User: The target is coenzyme PQQ synthesis protein D from Pseudomonadota: MSEHFTTVHHTEGVRCRTEEEGNFLLYHPKTDQLHIVTSSGKAIFDQCDGKEIDEVVHLGGKLLLQESDHTEEVLRSSVLSFLQELNRRNLIEFG

The starting minibinder is: MRTVKSKLTLLLIPGDENFLDNVSKIARIAVKIGEKLLKSLKDGDKVKRELEITFPDGKKVTREIEARFEKDEEGKSRFLKKIEDTVKSILLL

In silico complex, binder last:
């Protein structure tokens, strides 16, 4: 399956709460797991509702490039890994 | 005896350039979540808490904290301190 045609969506029922200090809590009401993400992670998660994976990876890579000394290619790989981790935890779904 | 399990996951991504400040902030959040857990515990409960940190390169570090809950203030403080120390130790690897 080509990543160019796969979309990402927030899993139904996933909740987000703002914590102090620029961090966010993501959780599904039916799991016993709580996930803390930083502001960068939250910004990428927010892109994950109706967009193609490649688009989210591109946007996330550019966002991170503004705050990191890594190459854009490394940052895009990190965004892809982050999306796969969100999916493994049932916080997003691939369409 | 009752065993109470929980899992807290920290997902890190590149862009957090002030790592030391982030360590302290993340540890305080983990302690705050631990305080919420304390409200649901009964004296003598066995508590198992798994802390998992996913680093920006995809590396995962997992530690398990196991303790018997003591409802007095010193027991609560020891439990929360253990959470804080565990999170800091993982993040400073």

All structures and binding changes here are computed predictions, not measurements. How does the binder fare with T9E+G15Y+R28H?

Reply: T9 pairs its backbone with target L34 and I36, touches H35 and hydrogen-bonds to R89. Binder G15 grazes the target, and R28 forms a salt bridge with target E21. The candidate ranks lower than the start, which remains the current lead. It has no reliable pose, so the cause is unclear.

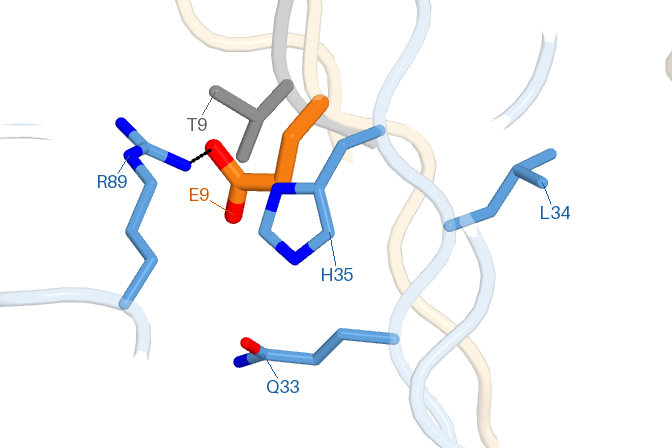
T9E near target H35 and R89, with the old side chain gray, the new one orange and target residues blue. Each close-up shows one of several predicted models, with close polar atoms joined by dashes; the text counts only contacts that most of the models share.

User: What about I29E?

Reply: I29, on the binder's first helix, rests against target N23. Predicted binding is weaker, and the pose is uncertain. The nearby acidic stretch of target E19, E20 and E21 may repel glutamate.

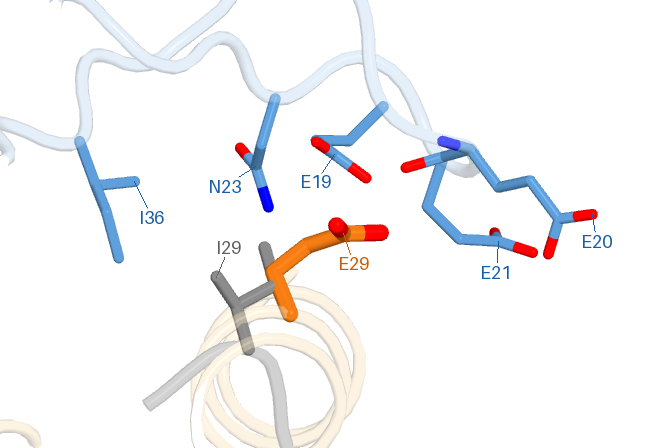
I29E beside target E19, E20, E21 and N23.

User: And K7N+L8Y+K32Q?

Reply: On the first strand, K7 lies near the like-charged target R89, and L8 touches target L34 and I36. Helical K32 makes a salt bridge with target E20. This candidate is predicted to bind more weakly. Without a dependable pose, no single swap can be blamed.

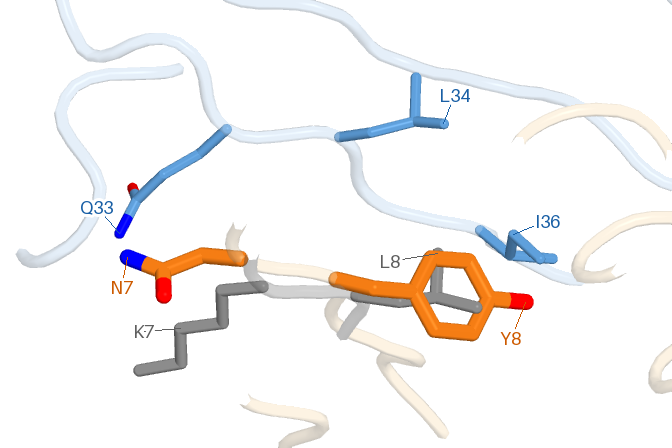
L8Y and K7N with target Q33, L34 and I36.

User: What does L8G+I13V+K36H do?

Reply: L8 covers target L34 and I36, loop residue I13 nestles among target S40, L64, V79 and F82, and helical K36 sits near target R17. The candidate ranks lower, with no clear placement. Trimming two hydrophobic side chains may cost packing.

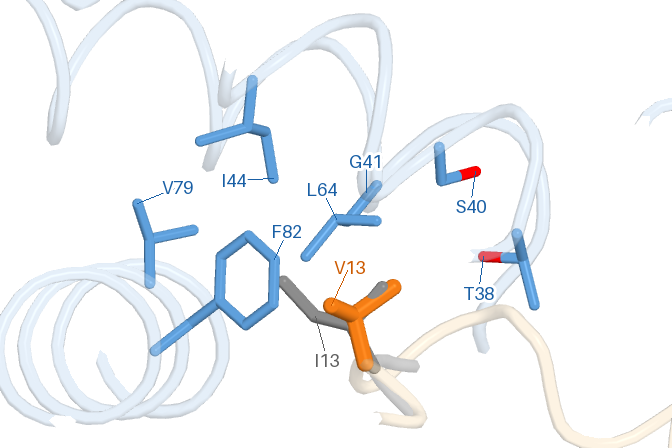
I13V among target S40, L64, V79 and F82.

User: How about K7R+G15E+R28V?

Reply: K7 neighbors target R89, G15 skims target E67 and S68, and R28 pairs with target E21. Predicted binding is weaker. The pose is unresolved, though valine cannot preserve that salt bridge.

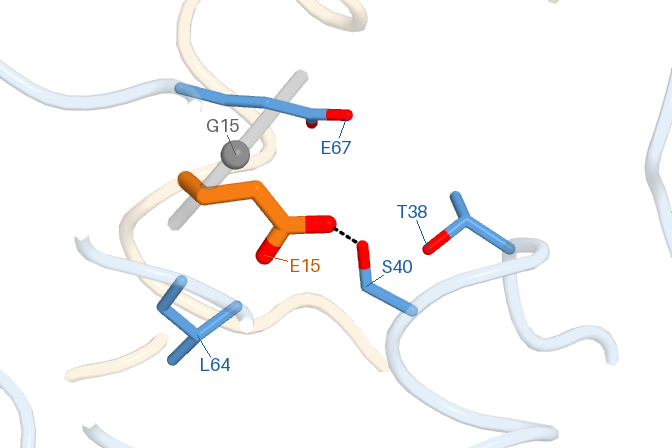
G15E near target T38, S40, L64 and E67.

User: And L11Y+G15K+I33L?

Reply: Strand residue L11 pairs its backbone with target I36 and lies against V37, F82 and R89. Binder G15 makes little contact, while helical I33 touches target I36. The candidate ranks lower and lacks a trustworthy pose. Tyrosine may fit poorly at 11, but its effect is not isolated.

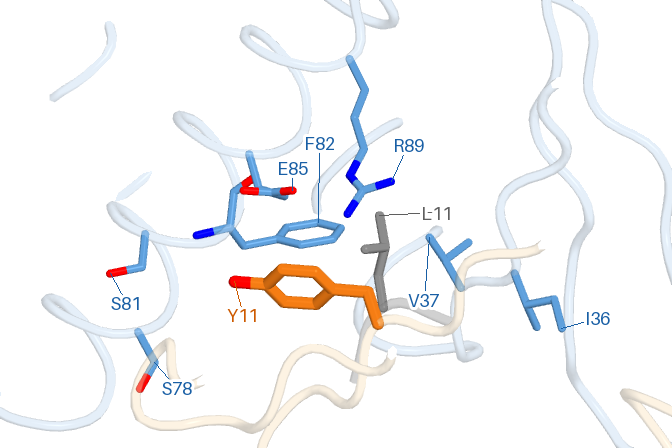
L11Y with target V37, F82, E85 and R89.

User: What happens with I13L?

Reply: I13 occupies the largely hydrophobic pocket of target S40, L64, V79 and F82. This candidate is predicted to bind much more tightly and becomes the current lead.

L13 retains those partners except V79. Elsewhere, binder K7 gains a backbone hydrogen bond with target D32 and R28 a salt bridge with target E20, while T9 loses contact with target H35. Leucine is the same size as isoleucine but branches farther from the backbone, which may let the loop and adjoining strand settle better.

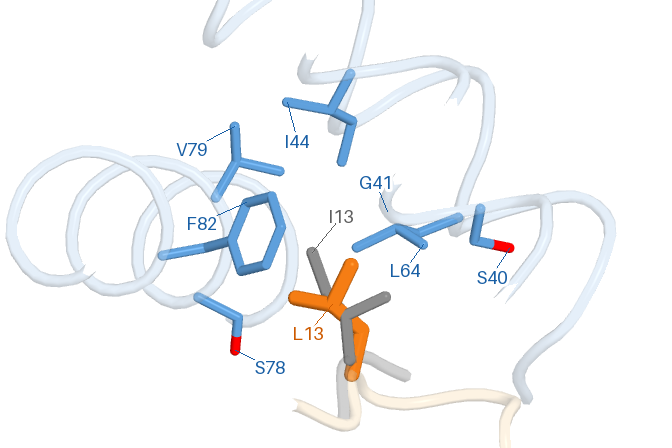
I13L among target S40, L64, V79 and F82.

User: From there, what about L13V+D16L+I29Y?

Reply: L13 sits in that pocket, loop residue D16 hydrogen-bonds to target T38, and I29 touches target N23 and I36. Predicted binding is far weaker, with no reliable pose. Valine may underfill the pocket, and leucine's side chain cannot hydrogen-bond as aspartate's can.

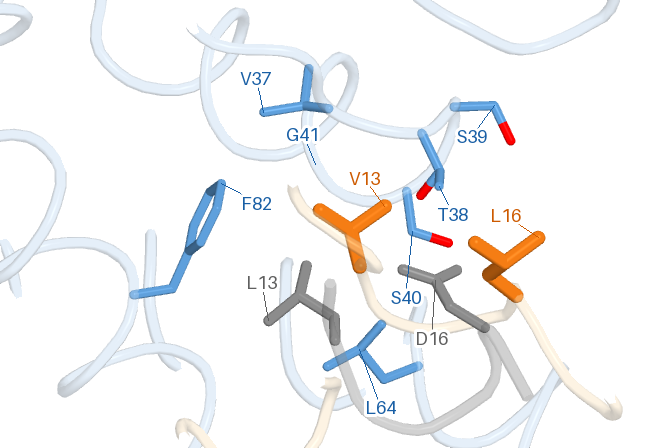
L13V and D16L laid onto the earlier design's pose, near target T38, S40, L64 and F82.

User: And L11K+D16E+F19K?

Reply: L11 meets target V37, F82 and R89, D16 bonds to target T38, and loop residue F19 touches target N23. The candidate ranks far lower and cannot be placed with confidence. Putting charges at two hydrophobic contacts is a plausible cost.

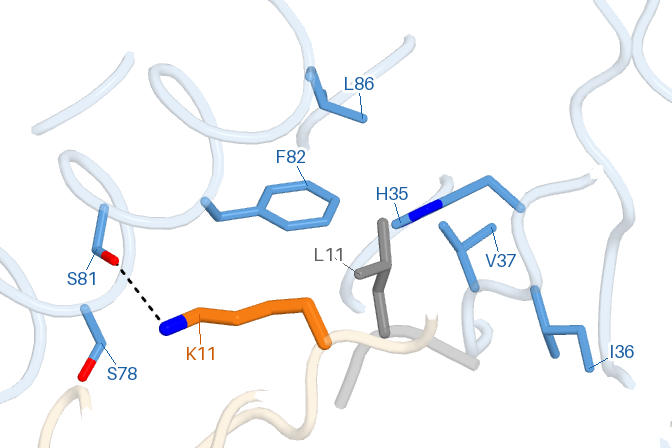
L11K near target V37, F82 and L86.

User: How does L13Y do?

Reply: L13 contacts target S40, L64 and F82. With tyrosine, the binder is predicted to bind much more weakly. No dependable pose emerges, but the bulky ring and its polar hydroxyl probably suit this pocket poorly.

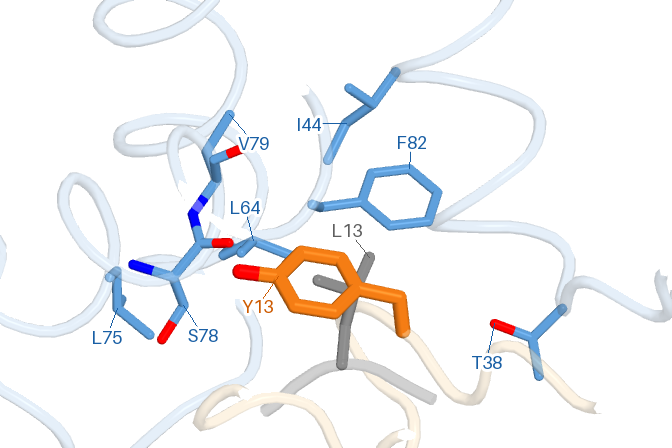
L13Y among target L64, L75, V79 and F82.

User: What about L10W+L11N+L13Y?

Reply: L10 touches target I36, L11 touches target V37, F82 and R89, and L13 occupies the pocket. Predicted binding is far weaker, and the pose is uncertain. L13Y causes a large drop alone, so this says little about the other swaps.

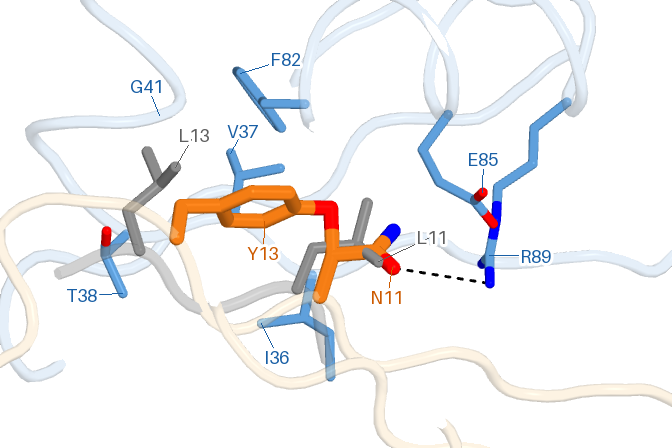
L13Y and L11N with target V37, F82 and R89.

User: And L10K+L11F+E52S?

Reply: L10 rests on target I36 and L11 on target V37, F82 and R89. E52, on the second strand, forms a salt bridge with target R89. The candidate ranks far lower.

K10 adds a hydrogen bond to target N23, and F11 also reaches target E85. However, S52 makes no lasting contact, and binder K60 loses its salt bridge to target E85. The lost charge pairs may outweigh the gains.

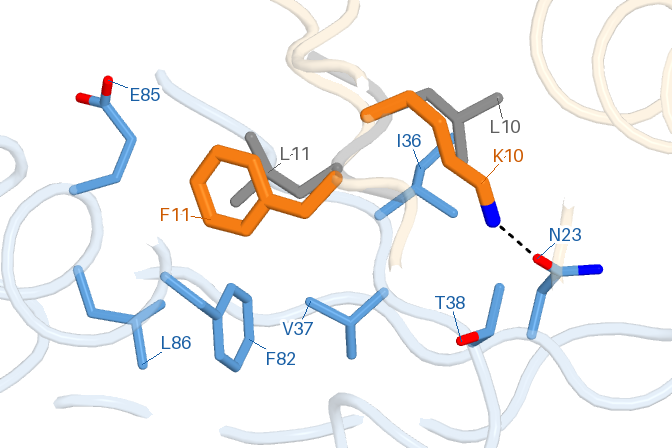
L11F and L10K with target N23, I36, F82 and E85.

User: What does K5Y+S6N+L12H do?

Reply: These first-strand residues only brush the target, K5 and S6 at D32 and L12 at T38. Predicted binding is much weaker, without a clear pose. Such faint contacts do not explain the drop.

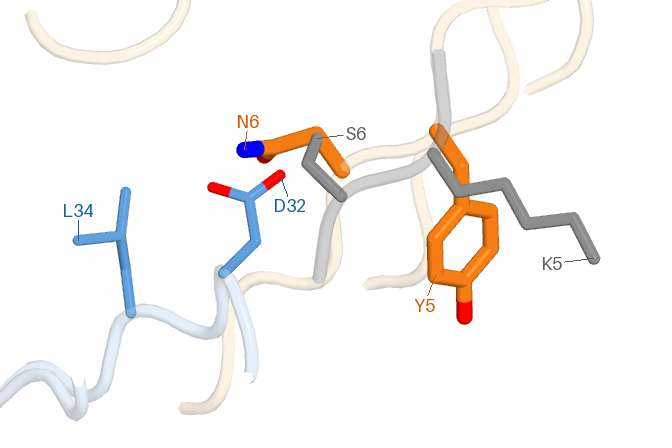
S6N and K5Y near target D32 and L34.

User: How about I29T+K36R+T54V?

Reply: I29 touches target N23 and I36, K36 lies near the like-charged target R17, and second-strand T54 grazes target R89. Predicted binding is stronger, making this the current lead.

T29 keeps its contacts, reaches target E19 and hydrogen-bonds to target N23. R36 leans against target R17 and forms a salt bridge with E19, while V54 meets target E85. Some contacts go, including binder R28's salt bridge to target E20. Better polar pairing along the helix may help, though the swaps cannot be credited separately.

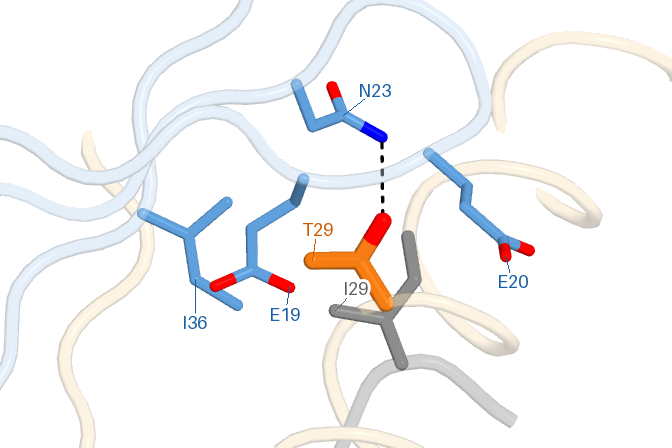
I29T beside target E19, E20, N23 and I36.

User: And L8M+P14M+D16T?

Reply: L8 touches target L34 and I36, loop residue P14 touches target L75 and S78, and D16 bonds to target T38. The candidate is predicted to bind far more weakly.

M14 adds contacts with target H70 and V74 and a backbone hydrogen bond to S78, but M8 loses target L34 and T16 has no steady partner. Those losses, or a looser loop without proline, may be responsible.

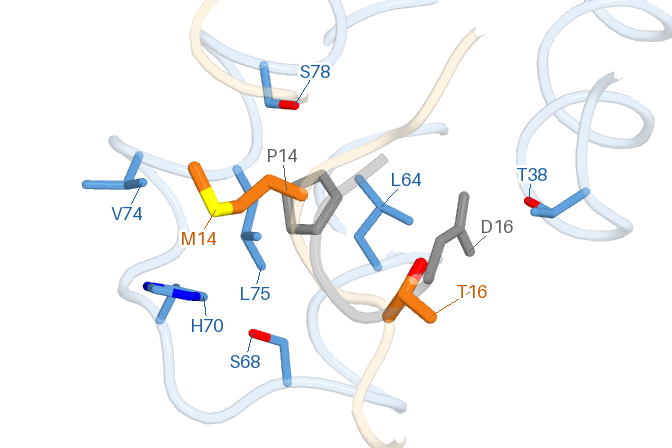
P14M and D16T with target T38, H70, V74, L75 and S78.

User: What about L13A+K25E+R36K?

Reply: L13 fills the pocket, helical K25 contacts target E21 and N23, and R36 pairs with target E19. The candidate ranks much lower.

A13 no longer reaches target L64, E25 puts a negative charge beside target E21, and K36 lacks the salt bridge. Binder R28 also loses its bridge to target E21. Poorer packing and charge matching probably both contribute.

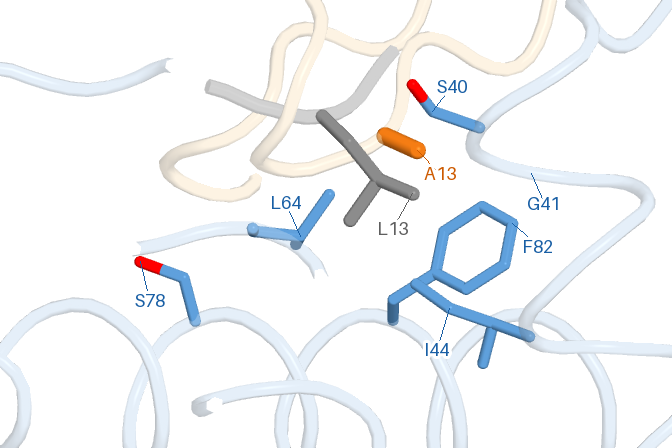
L13A among target S40, L64 and F82.

User: How does V47L+R49L+I53V fare?

Reply: All lie on the binder's second strand, where V47 and I53 have no consistent target contact and R49 merely skims target L34. The candidate ranks higher and becomes the current lead. None of the new side chains steadily touches the target, so contacts do not explain the gain. An effect on the binder's own fold is possible.

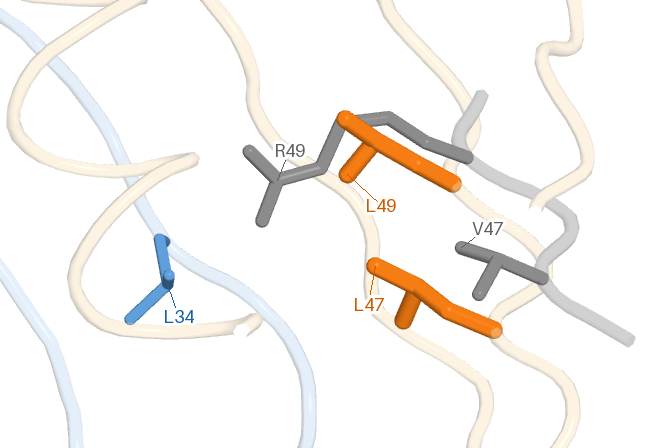
R49L and V47L with target L34.

User: And T9K+T29E+L80I?

Reply: T9 hydrogen-bonds to target R89, and T29 to target N23 and the E20 backbone. L80, on the second helix, has no regular target partner. Predicted binding is far weaker.

K9 preserves the strand pairing but brings positive charge to target R89, while E29 brings negative charge to target E19. I80 stays out of contact. Trading hydrogen bonds for repulsion is the likely cost, consistent with I29E.

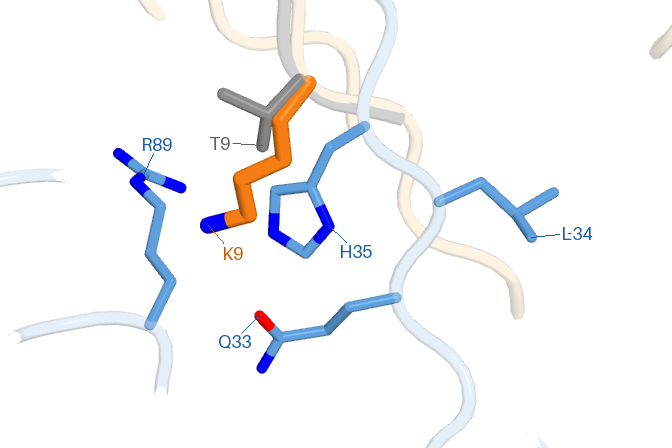
T9K near target Q33, L34, H35 and R89.

User: What about S6N+T9W+K60Q?

Reply: S6 grazes target D32, T9 bonds to target R89, and third-strand K60 forms a salt bridge with target E85. The candidate ranks far lower.

W9 spreads over target Q33, H35 and R89 without the R89 hydrogen bond, and N6 and Q60 hardly reach the target. The added packing apparently fails to replace the lost polar bonds.

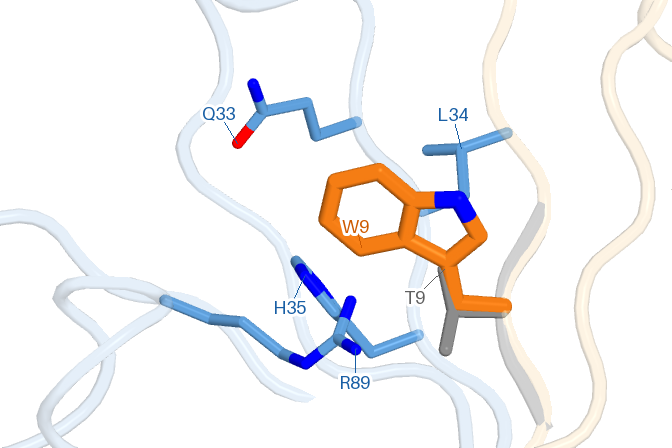
T9W near target Q33, L34, H35 and R89.

User: Which design is best overall, and what does this target want?

Reply: The best carries I13L+I29T+K36R+V47L+R49L+I53V+T54V and is predicted to bind much more tightly than the start, with a confidently modelled interface. Its sequence is: MRTVKSKLTLLLLPGDENFLDNVSKIARTAVKIGERLLKSLKDGDKLKLELEVVFPDGKKVTREIEARFEKDEEGKSRFLKKIEDTVKSILLL

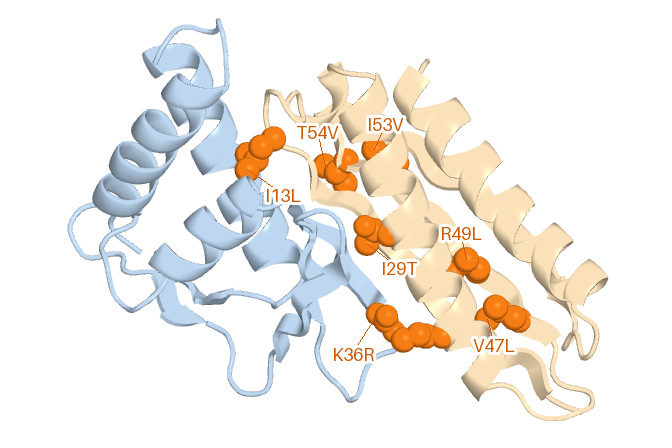
The final complex, with the target pale blue, the binder pale orange and side chains that differ from the start as orange spheres.

The predictions favor a binder strand whose backbone, at K7, T9 and L11, pairs with target D32, L34 and I36. Binder leucines at 8, 10 and 11 cover target L34, I36, V37 and F82. The clearest preference is leucine at binder position 13, against target S40, I44, L64 and F82, where it far outranks isoleucine and tyrosine. In the same loop, P14 rests on target L75 and S78, and D16 bonds to target T38.

Around this core, they favor matching polar groups. Small, neutral T29 hydrogen-bonds to target N23, while R28 and R36 pair with target E21 and E19. Binder E52 and K60 pair with target R89 and E85.

The predictions disfavor tyrosine at binder position 13 and glutamate at 29. Less certainly, since the evidence comes from combined swaps, they also disfavor shrinking L13, replacing T9, L11 or D16, and giving up salt bridges for extra surface contact.